# Side-chain substitutions in a nanobody against a DUF3630 family protein

The starting design is a nanobody directed at a DUF3630 family protein from Bacteroidota, of which the sequence here may be a single domain.

Target: MIDSKPFDIEYLHNGSQQRANIQPCCKENNIVDYAVWQNGKLHFTITRDMVDKHHWSIAIKNADDDFDEEMIQNIGAAIEYHQRN

Starting design: QVQLVESGGGLVQAGGSLRLSCAASGFTISNYRMRWYRQAPGKEREWVAAIDTDGGSTYYADSVKGRFTISRDNAKNTVYLQMNSLKPEDTAVYYCNVLGYDSDYTLSYYWGQGTQVTVSA

Folding the sequences together gives this model.
């Protein structure tokens, strides 16, 4: 069962622990999109791969997004951990 | 206003082909992951295919892999689903889908009205 309520995560970025609020998008089948909010601002939106379920990628490409691949996967792993617990 | 309009569905014999189109307005598809879903009678809507924001990487459900091809034409703001080797179990209403912001900066899924695909034995 997929819970659409916002939740908080912690993740590592460049050796520093970071916090984010995660908003799962929408109460539709197999929610795989998540908005990542930090400091009250929408940071970016990521998606879980429907084939390789441990891989994450960008769902919405905003012009001013600042991200790297390791950060995206670490945020994704934190979401996966939340979903198991 | 975000709008998606599917077309190209119809009746086709098993083994045949169809090409679906999804014309988008109110946003530029190049910045968005675009998806196709389908819903057969009495079943939940299921994911079929997706194409990344850059238009390079494509993804498919196991049931359609090797038979369906998703593509995009950013100049026409349109996404396509080429369906080959169609089977009766592909019979469904096909929807394109995008994740976007509404006027309140809230993320929402947007769906088209759908296009019917019917594959006869």
């Amino acid at each position: 069962m997929i819970d659409s309520k916002p939740f908080d995560i912690e993740y590592l970025h460049n050796g520093s622990q970071q916090r984010a609020n995660i908003q799962p998008c929408c109460k539709e089948n197999n929610i795989v999109d998540y908005a990542v909010w930090q400091n009250g601002k929408l940071h970016f939106t990521i998606t879980r791969d429907m084939v390789d379920k441990h891989h994450w990628s960008i769902a919405i490409k905003n012009a001013d997004d600042d991200f790297d691949e390791e950060m995206i996967q670490n945020i994704g792993a934190a979401i996966e951990y939340h979903q198991r617990n | 206003q975000v709008q998606l309009v599917e077309s190209g569905g119809g009746l086709v014999q098993a083994g045949g082909s169809l090409r679906l189109s999804c014309a988008a307005s109110g946003f530029t598809i190049s910045n968005y992951r675009m998806r196709w879903y389908r819903q057969a009678p009495g079943k939940e809507r299921e994911w079929v295919a997706a194409i990344d924001t850059d238009g390079g990487s494509t993804y498919y459900a196991d049931s359609v892999k090797g038979r369906f091809t998703i593509s995009r034409d950013n100049a026409k703001n349109t996404v396509y689903l080429q369906m080959n080797s169609l089977k009766p179990e592909d019979t469904a209403v096909y929807y394109c889908n995008v994740l976007g912001y509404d006027s309140d900066y809230t993320l929402s899924y947007y769906w088209g009205q759908g296009t019917q695909v019917t594959v006869s034995a």

Residues are numbered sequentially along each chain, not by an antibody scheme. All structures and binding effects described here come from computation, and none from experiment.

In the starting model, binder Asn31 and Arg33 in CDR1 form backbone hydrogen bonds with target Lys61 and Ala59, while Arg35 makes a salt bridge to target Asp33. CDR3 lies against a largely nonpolar surface that includes target Cys25, Leu42 and Ile60, and CDR2 touches target Asp49 and Lys61. Each trial makes one substitution in the reference, the best design so far.

## CDR2 and the end of CDR3

Trial 1. If T53D is made, binding to the target is likely to be poorer. Binder Thr53 in CDR2 packs against target Lys61, and with Asp there the complex cannot be placed reliably. An acid beside a lysine looks attractive, but the cost of stripping water from its charge may outweigh the attraction.

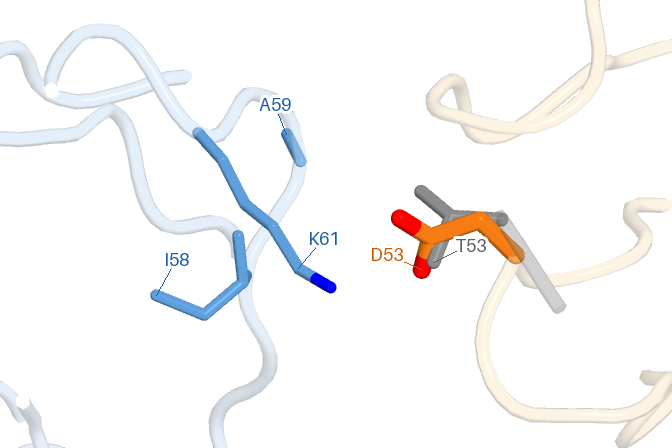
T53D near target Ile58, Ala59 and Lys61, with the old side chain in gray, the new one in orange and target residues in blue. Each close-up shows one of several predicted models, with close polar atoms joined by dashes; the discussion ignores those that don't recur across predictions.

Trial 2. The model's output for Y109K is essentially unaltered binding. Binder Tyr109 in CDR3 rests on target Cys26, Glu28 and Asp33 and hydrogen-bonds to Asp33, whereas Lys only grazes Glu28. Elsewhere, binder Tyr59 gains a hydrogen bond to target Ser57 and binder Tyr105 meets target Trp37, which may offset the loss. The reference stays.

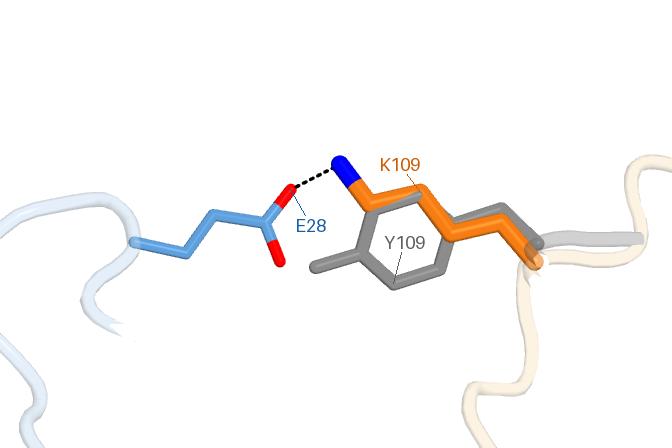
Y109K beside target Glu28, with the old binder overlaid on the new pose.

Trial 3. Judged against the reference, Y109S confers improved predicted binding. Ser makes no lasting contact with the target, but the pose shifts, bringing binder Trp47 onto target Ile31 and binder Tyr105 onto target Trp37. Both replacements suggest that the contacts of Tyr109 are dispensable, and the small Ser may give the binder more room to settle. Y109S is carried forward.

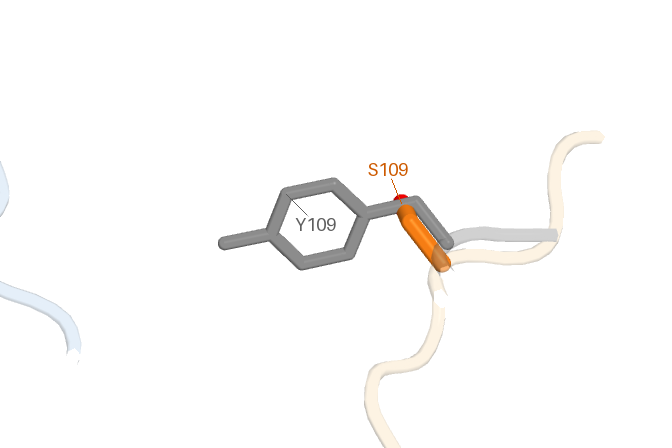
Y109S with the old binder overlaid on the new pose and no target residue near enough to draw.

## The loops around target Ile60 and Lys61

Trial 4. According to the prediction, L107S makes the binder much worse at holding the target. In this reference, binder Leu107 in CDR3 only brushes target Cys26 and Ile60, yet Ser leaves no dependable pose. Such light contacts do not explain so large a loss, although Leu may also support the loop's shape.

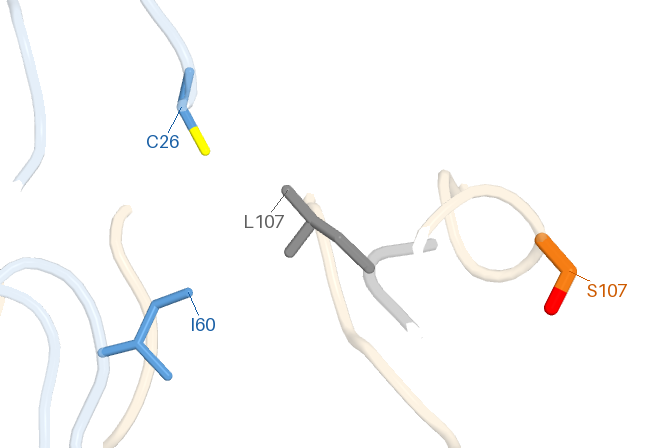
L107S near target Cys26 and Ile60, with the variant overlaid on the earlier pose.

Trial 5. After N31Y, modelled binding deteriorates sharply. Binder Asn31 in CDR1 packs on target Lys61, and their backbones share a hydrogen bond. With Tyr, the model finds no convincing arrangement, perhaps because this close approach is sensitive to the side chain it carries.

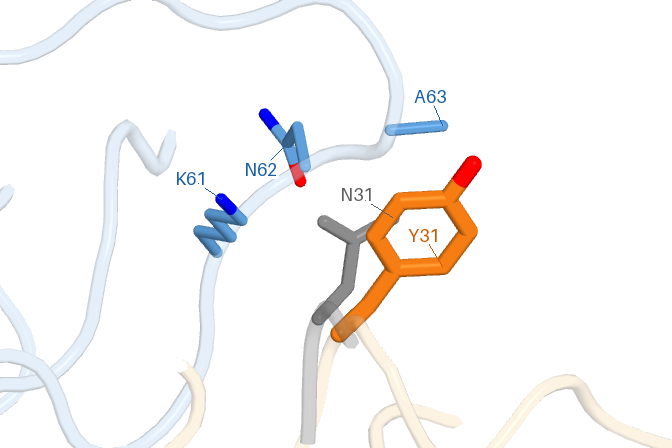
N31Y beside target Lys61, Asn62 and Ala63.

Trial 6. In the Y101H variant, predicted recognition of the target is far poorer than in the reference. Binder Tyr101 in CDR3 lies on target Leu42 and Ile60, and with His the pose becomes uncertain. A smaller, more polar ring probably covers these aliphatic side chains less well.

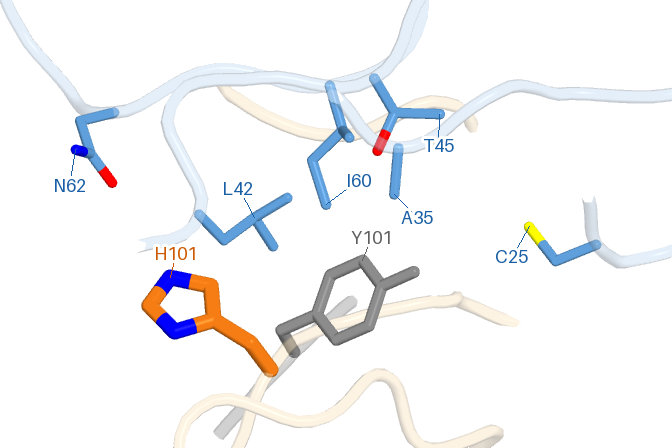
Y101H among target residues including Leu42, Thr45 and Ile60.

Trial 7. If T53K is made, binding is likely to be much poorer. Binder Thr53 now packs on target Ile58 and Lys61 and hydrogen-bonds to the Ile58 backbone. Lys, which would bring a long, positive side chain near Lys61, yields no reliable complex. Since both charges fare badly here, the site seems to prefer a compact, neutral residue.

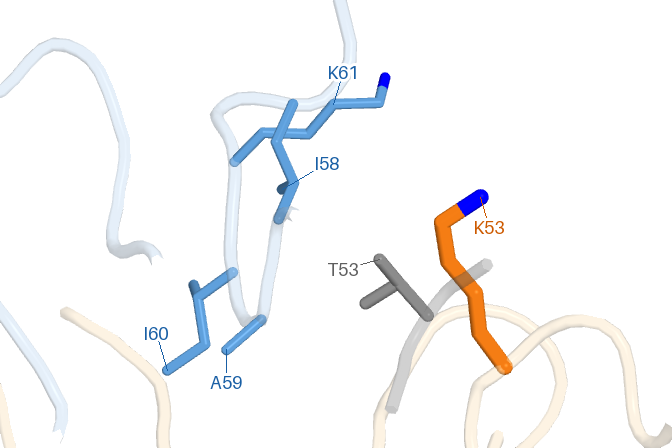
T53K beside target Ile58, Ala59, Ile60 and Lys61.

Trial 8. For Y101E, the model reports severely impaired binding. The ring that covers target Leu42 and Ile60 gives way to a carboxylate, and no trustworthy pose emerges. A nonpolar patch offers a charge little in exchange for the water it would lose.

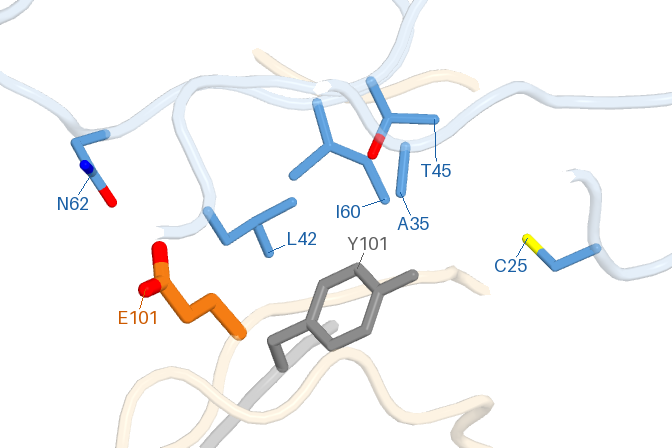
Y101E among target residues including Leu42, Thr45 and Ile60.

## The CDR1 salt bridge and neighbouring CDR3

Trial 9. Relative to the reference, R35H confers diminished predicted binding. In the current pose, binder Arg35 in CDR1 forms a salt bridge with target Glu28, whereas His holds no steady contact. Being shorter and mostly uncharged, His probably cannot replace that pairing.

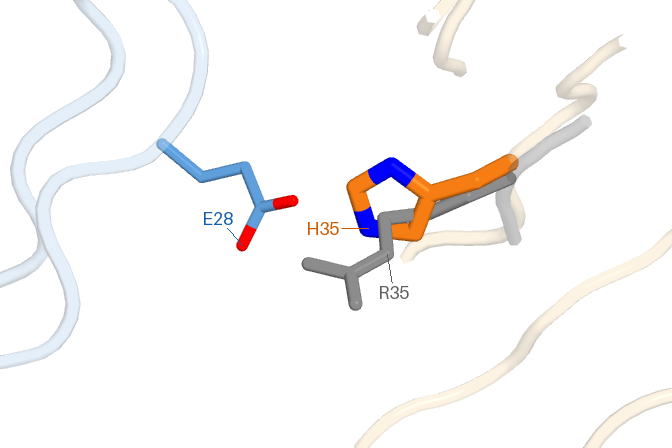
R35H near target Glu28.

Trial 10. The prediction is that R35Y makes the binder far worse at holding the target. Tyr removes the charge that pairs with target Glu28, and the binder's placement is left in doubt. Bulk and a hydroxyl appear to be no substitute for a positive group.

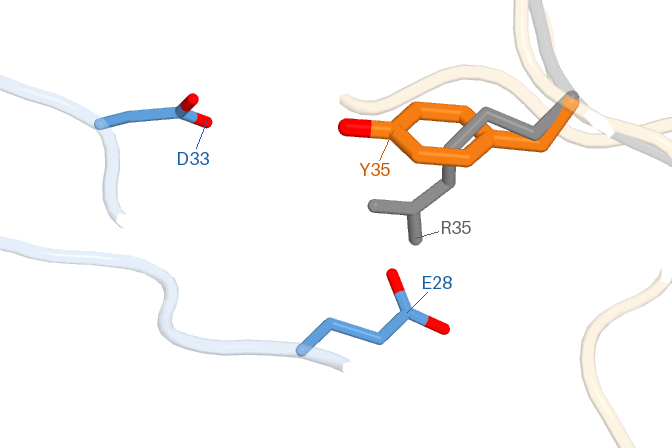
R35Y near target Glu28 and Asp33, with the variant overlaid on the earlier pose.

Trial 11. Computed binding after Y101S falls steeply. Ser keeps a hydroxyl but lacks the ring that packs on target Leu42 and Ile60, and the complex has no well-defined pose. This points to the ring's surface as a large part of what Tyr supplies.

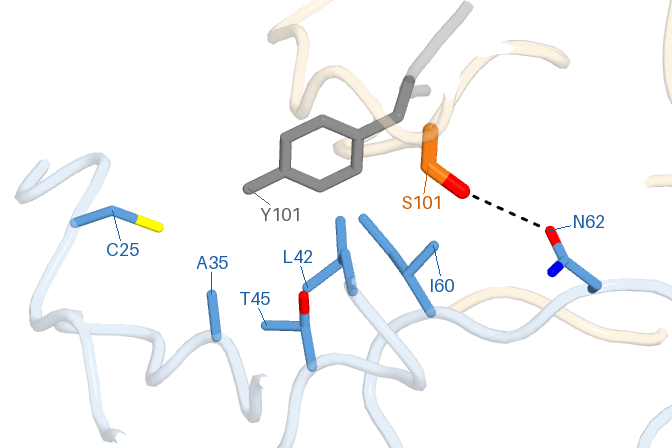
Y101S among target residues including Leu42, Thr45 and Ile60.

Trial 12. In the R35P variant, recognition of the target is expected to be much poorer than in the reference. Pro cannot form the salt bridge to target Glu28, and no credible pose remains. Beyond the charge lost in all three replacements, Pro lacks a backbone NH and may disturb the binder's strand.

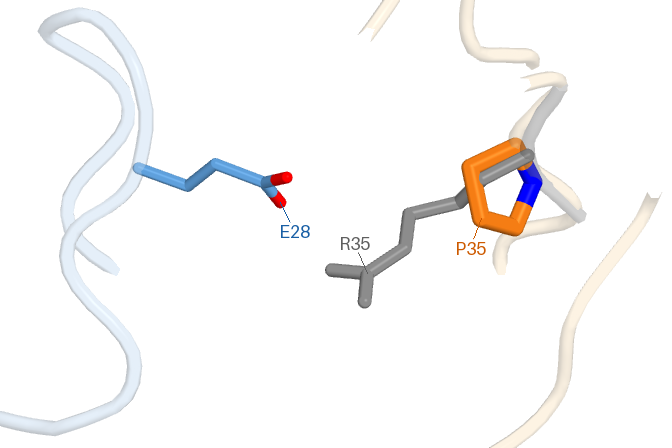
R35P near target Glu28, with the variant overlaid on the earlier pose.

Trial 13. If L99P is made, binding is likely to be better. Binder Leu99, near the start of CDR3, has only a glancing contact with target Ile60 in the reference, whereas Pro packs on target Asp33, Ala59 and Ile60. Its compact ring may fit more closely while stiffening the loop.

The pose shifts too. Binder Arg35 trades target Glu28 for a salt bridge to Asp33 and a hydrogen bond to Thr47, as in the starting design. Binder Arg33 gives up a salt bridge to target Asp33 and packs on Thr47, and binder Tyr37 loses a hydrogen bond to target Glu28. The reference becomes Y109S/L99P.

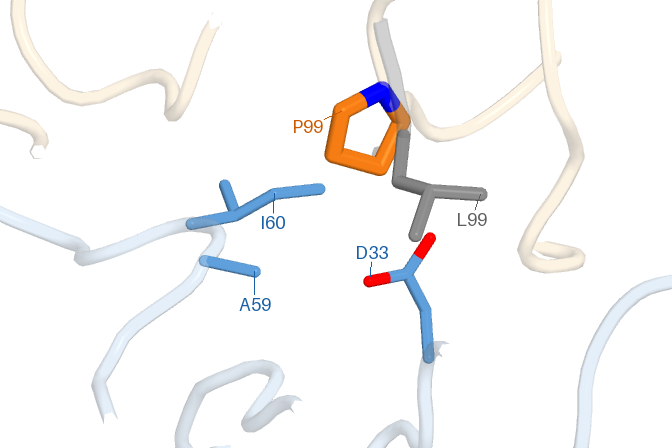
L99P beside target Asp33, Ala59 and Ile60, with the old binder overlaid on the new pose.

Trial 14. The model's output for L107Y is strongly impaired binding. Binder Leu107 now nestles against target Cys25, Asp33, Tyr34, Ala35 and Thr45, with a backbone hydrogen bond to Gln23. Tyr keeps Cys25 and Asp33, hydrogen-bonds to the latter and reaches Cys26, but loses the rest.

Binder Arg35 also loses its bond to target Thr47, and Pro99 leaves target Asp33, although binder Arg35 and Tyr37 pick up target Ile31. Together with L107S, this suggests that the position needs a medium-sized aliphatic side chain.

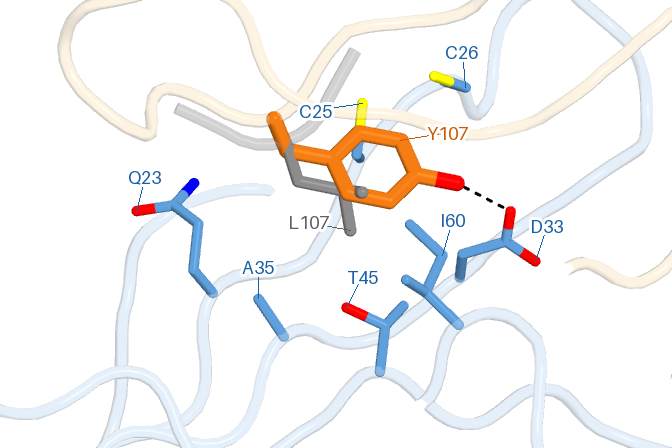
L107Y among target residues including Cys25, Cys26, Asp33, Ala35 and Thr45.

## Across the three loops

Trial 15. Judged against the reference, N31D confers greatly diminished predicted binding. Asp keeps both the backbone hydrogen bond and the packing with target Lys61, and binder Tyr37 gains contact with target Ile31. The contacts do not explain the loss, though Asp and Tyr both suggest that this position is hard to change.

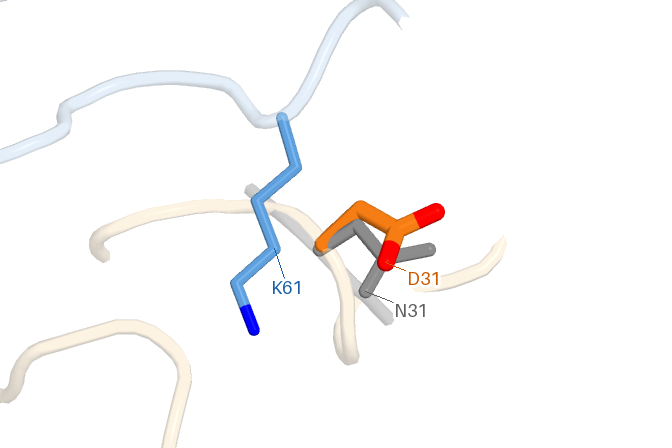
N31D beside target Lys61.

Trial 16. According to the prediction, Y101V leaves the binder much worse at holding the target. In this reference, binder Tyr101 adds a hydrogen bond to target Thr45 to its packing on Leu42 and Ile60. Val is nonpolar but short, has no hydroxyl and gives no secure pose. Hydrophobicity alone seems insufficient without the reach of Tyr.

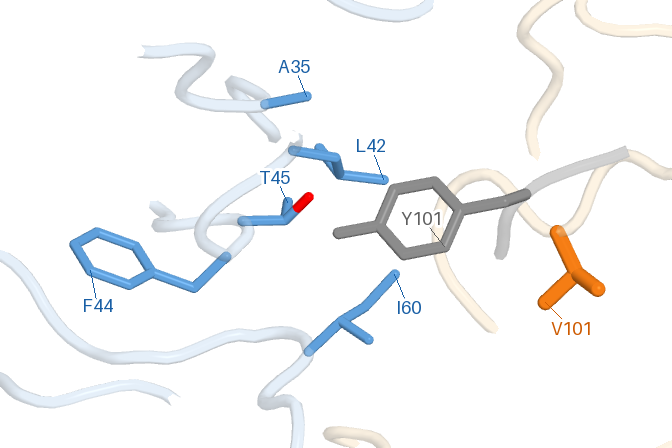
Y101V near target residues including Leu42, Thr45 and Ile60, with the variant overlaid on the earlier pose.

Trial 17. After Y59E, modelled binding improves. Binder Tyr59 in CDR2 only skims target Asp49 and Ser57, while Glu packs on Asp49 and Met50 and hydrogen-bonds to the backbone of Met50 and Val51. A carboxylate is a good partner for exposed backbone NH groups in a loop, which probably outweighs the like charge of nearby Asp49. Binder Tyr37 and Trp111 gain packing on target Ile31, while Pro99 loses target Asp33. Y59E is kept.

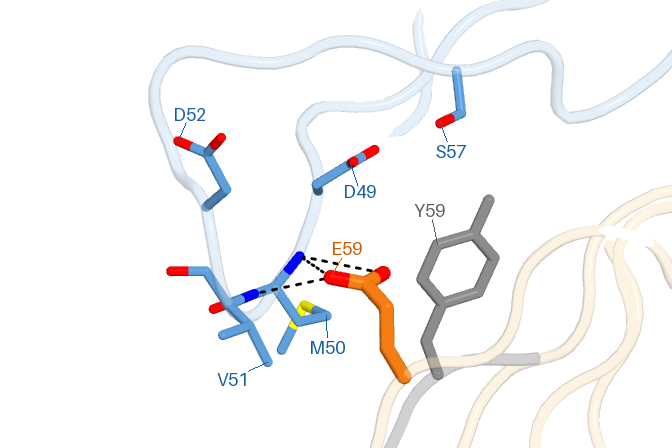
Y59E beside target Asp49, Met50, Val51, Asp52 and Ser57.

## The assembled interface

The best design is Y109S/L99P/Y59E. It is predicted to bind far better than the starting design, and its interface is modelled with confidence.

Final design: QVQLVESGGGLVQAGGSLRLSCAASGFTISNYRMRWYRQAPGKEREWVAAIDTDGGSTEYADSVKGRFTISRDNAKNTVYLQMNSLKPEDTAVYYCNVPGYDSDYTLSSYWGQGTQVTVSA

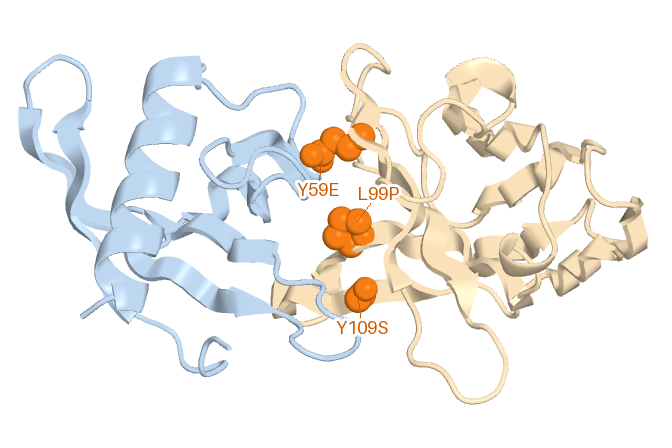
The whole final complex, with the target in pale blue, the binder in pale orange and the side chains that differ from the start as orange spheres.

The predictions favor a binder that pairs its CDR1 backbone with target Ala59 and Lys61 and covers the adjacent nonpolar surface with CDR3. That means Tyr101 over target Leu42 and Ile60, Leu107 against target Cys25 and Ala35, and a compact Pro99 on target Ala59 and Ile60.

Among polar positions, they favor Arg35 for target Asp33 and Thr47, neutral Asn31 and Thr53 beside target Lys61, and Glu59 for the backbone of the Met50–Val51 loop. Position 109 does best with a small Ser that stays clear of the target.

The models argue against shrinking or charging position 101, giving up the arginine at 35, placing a charge at 53, using Asp or Tyr at 31, and making 107 either small and polar or large and aromatic.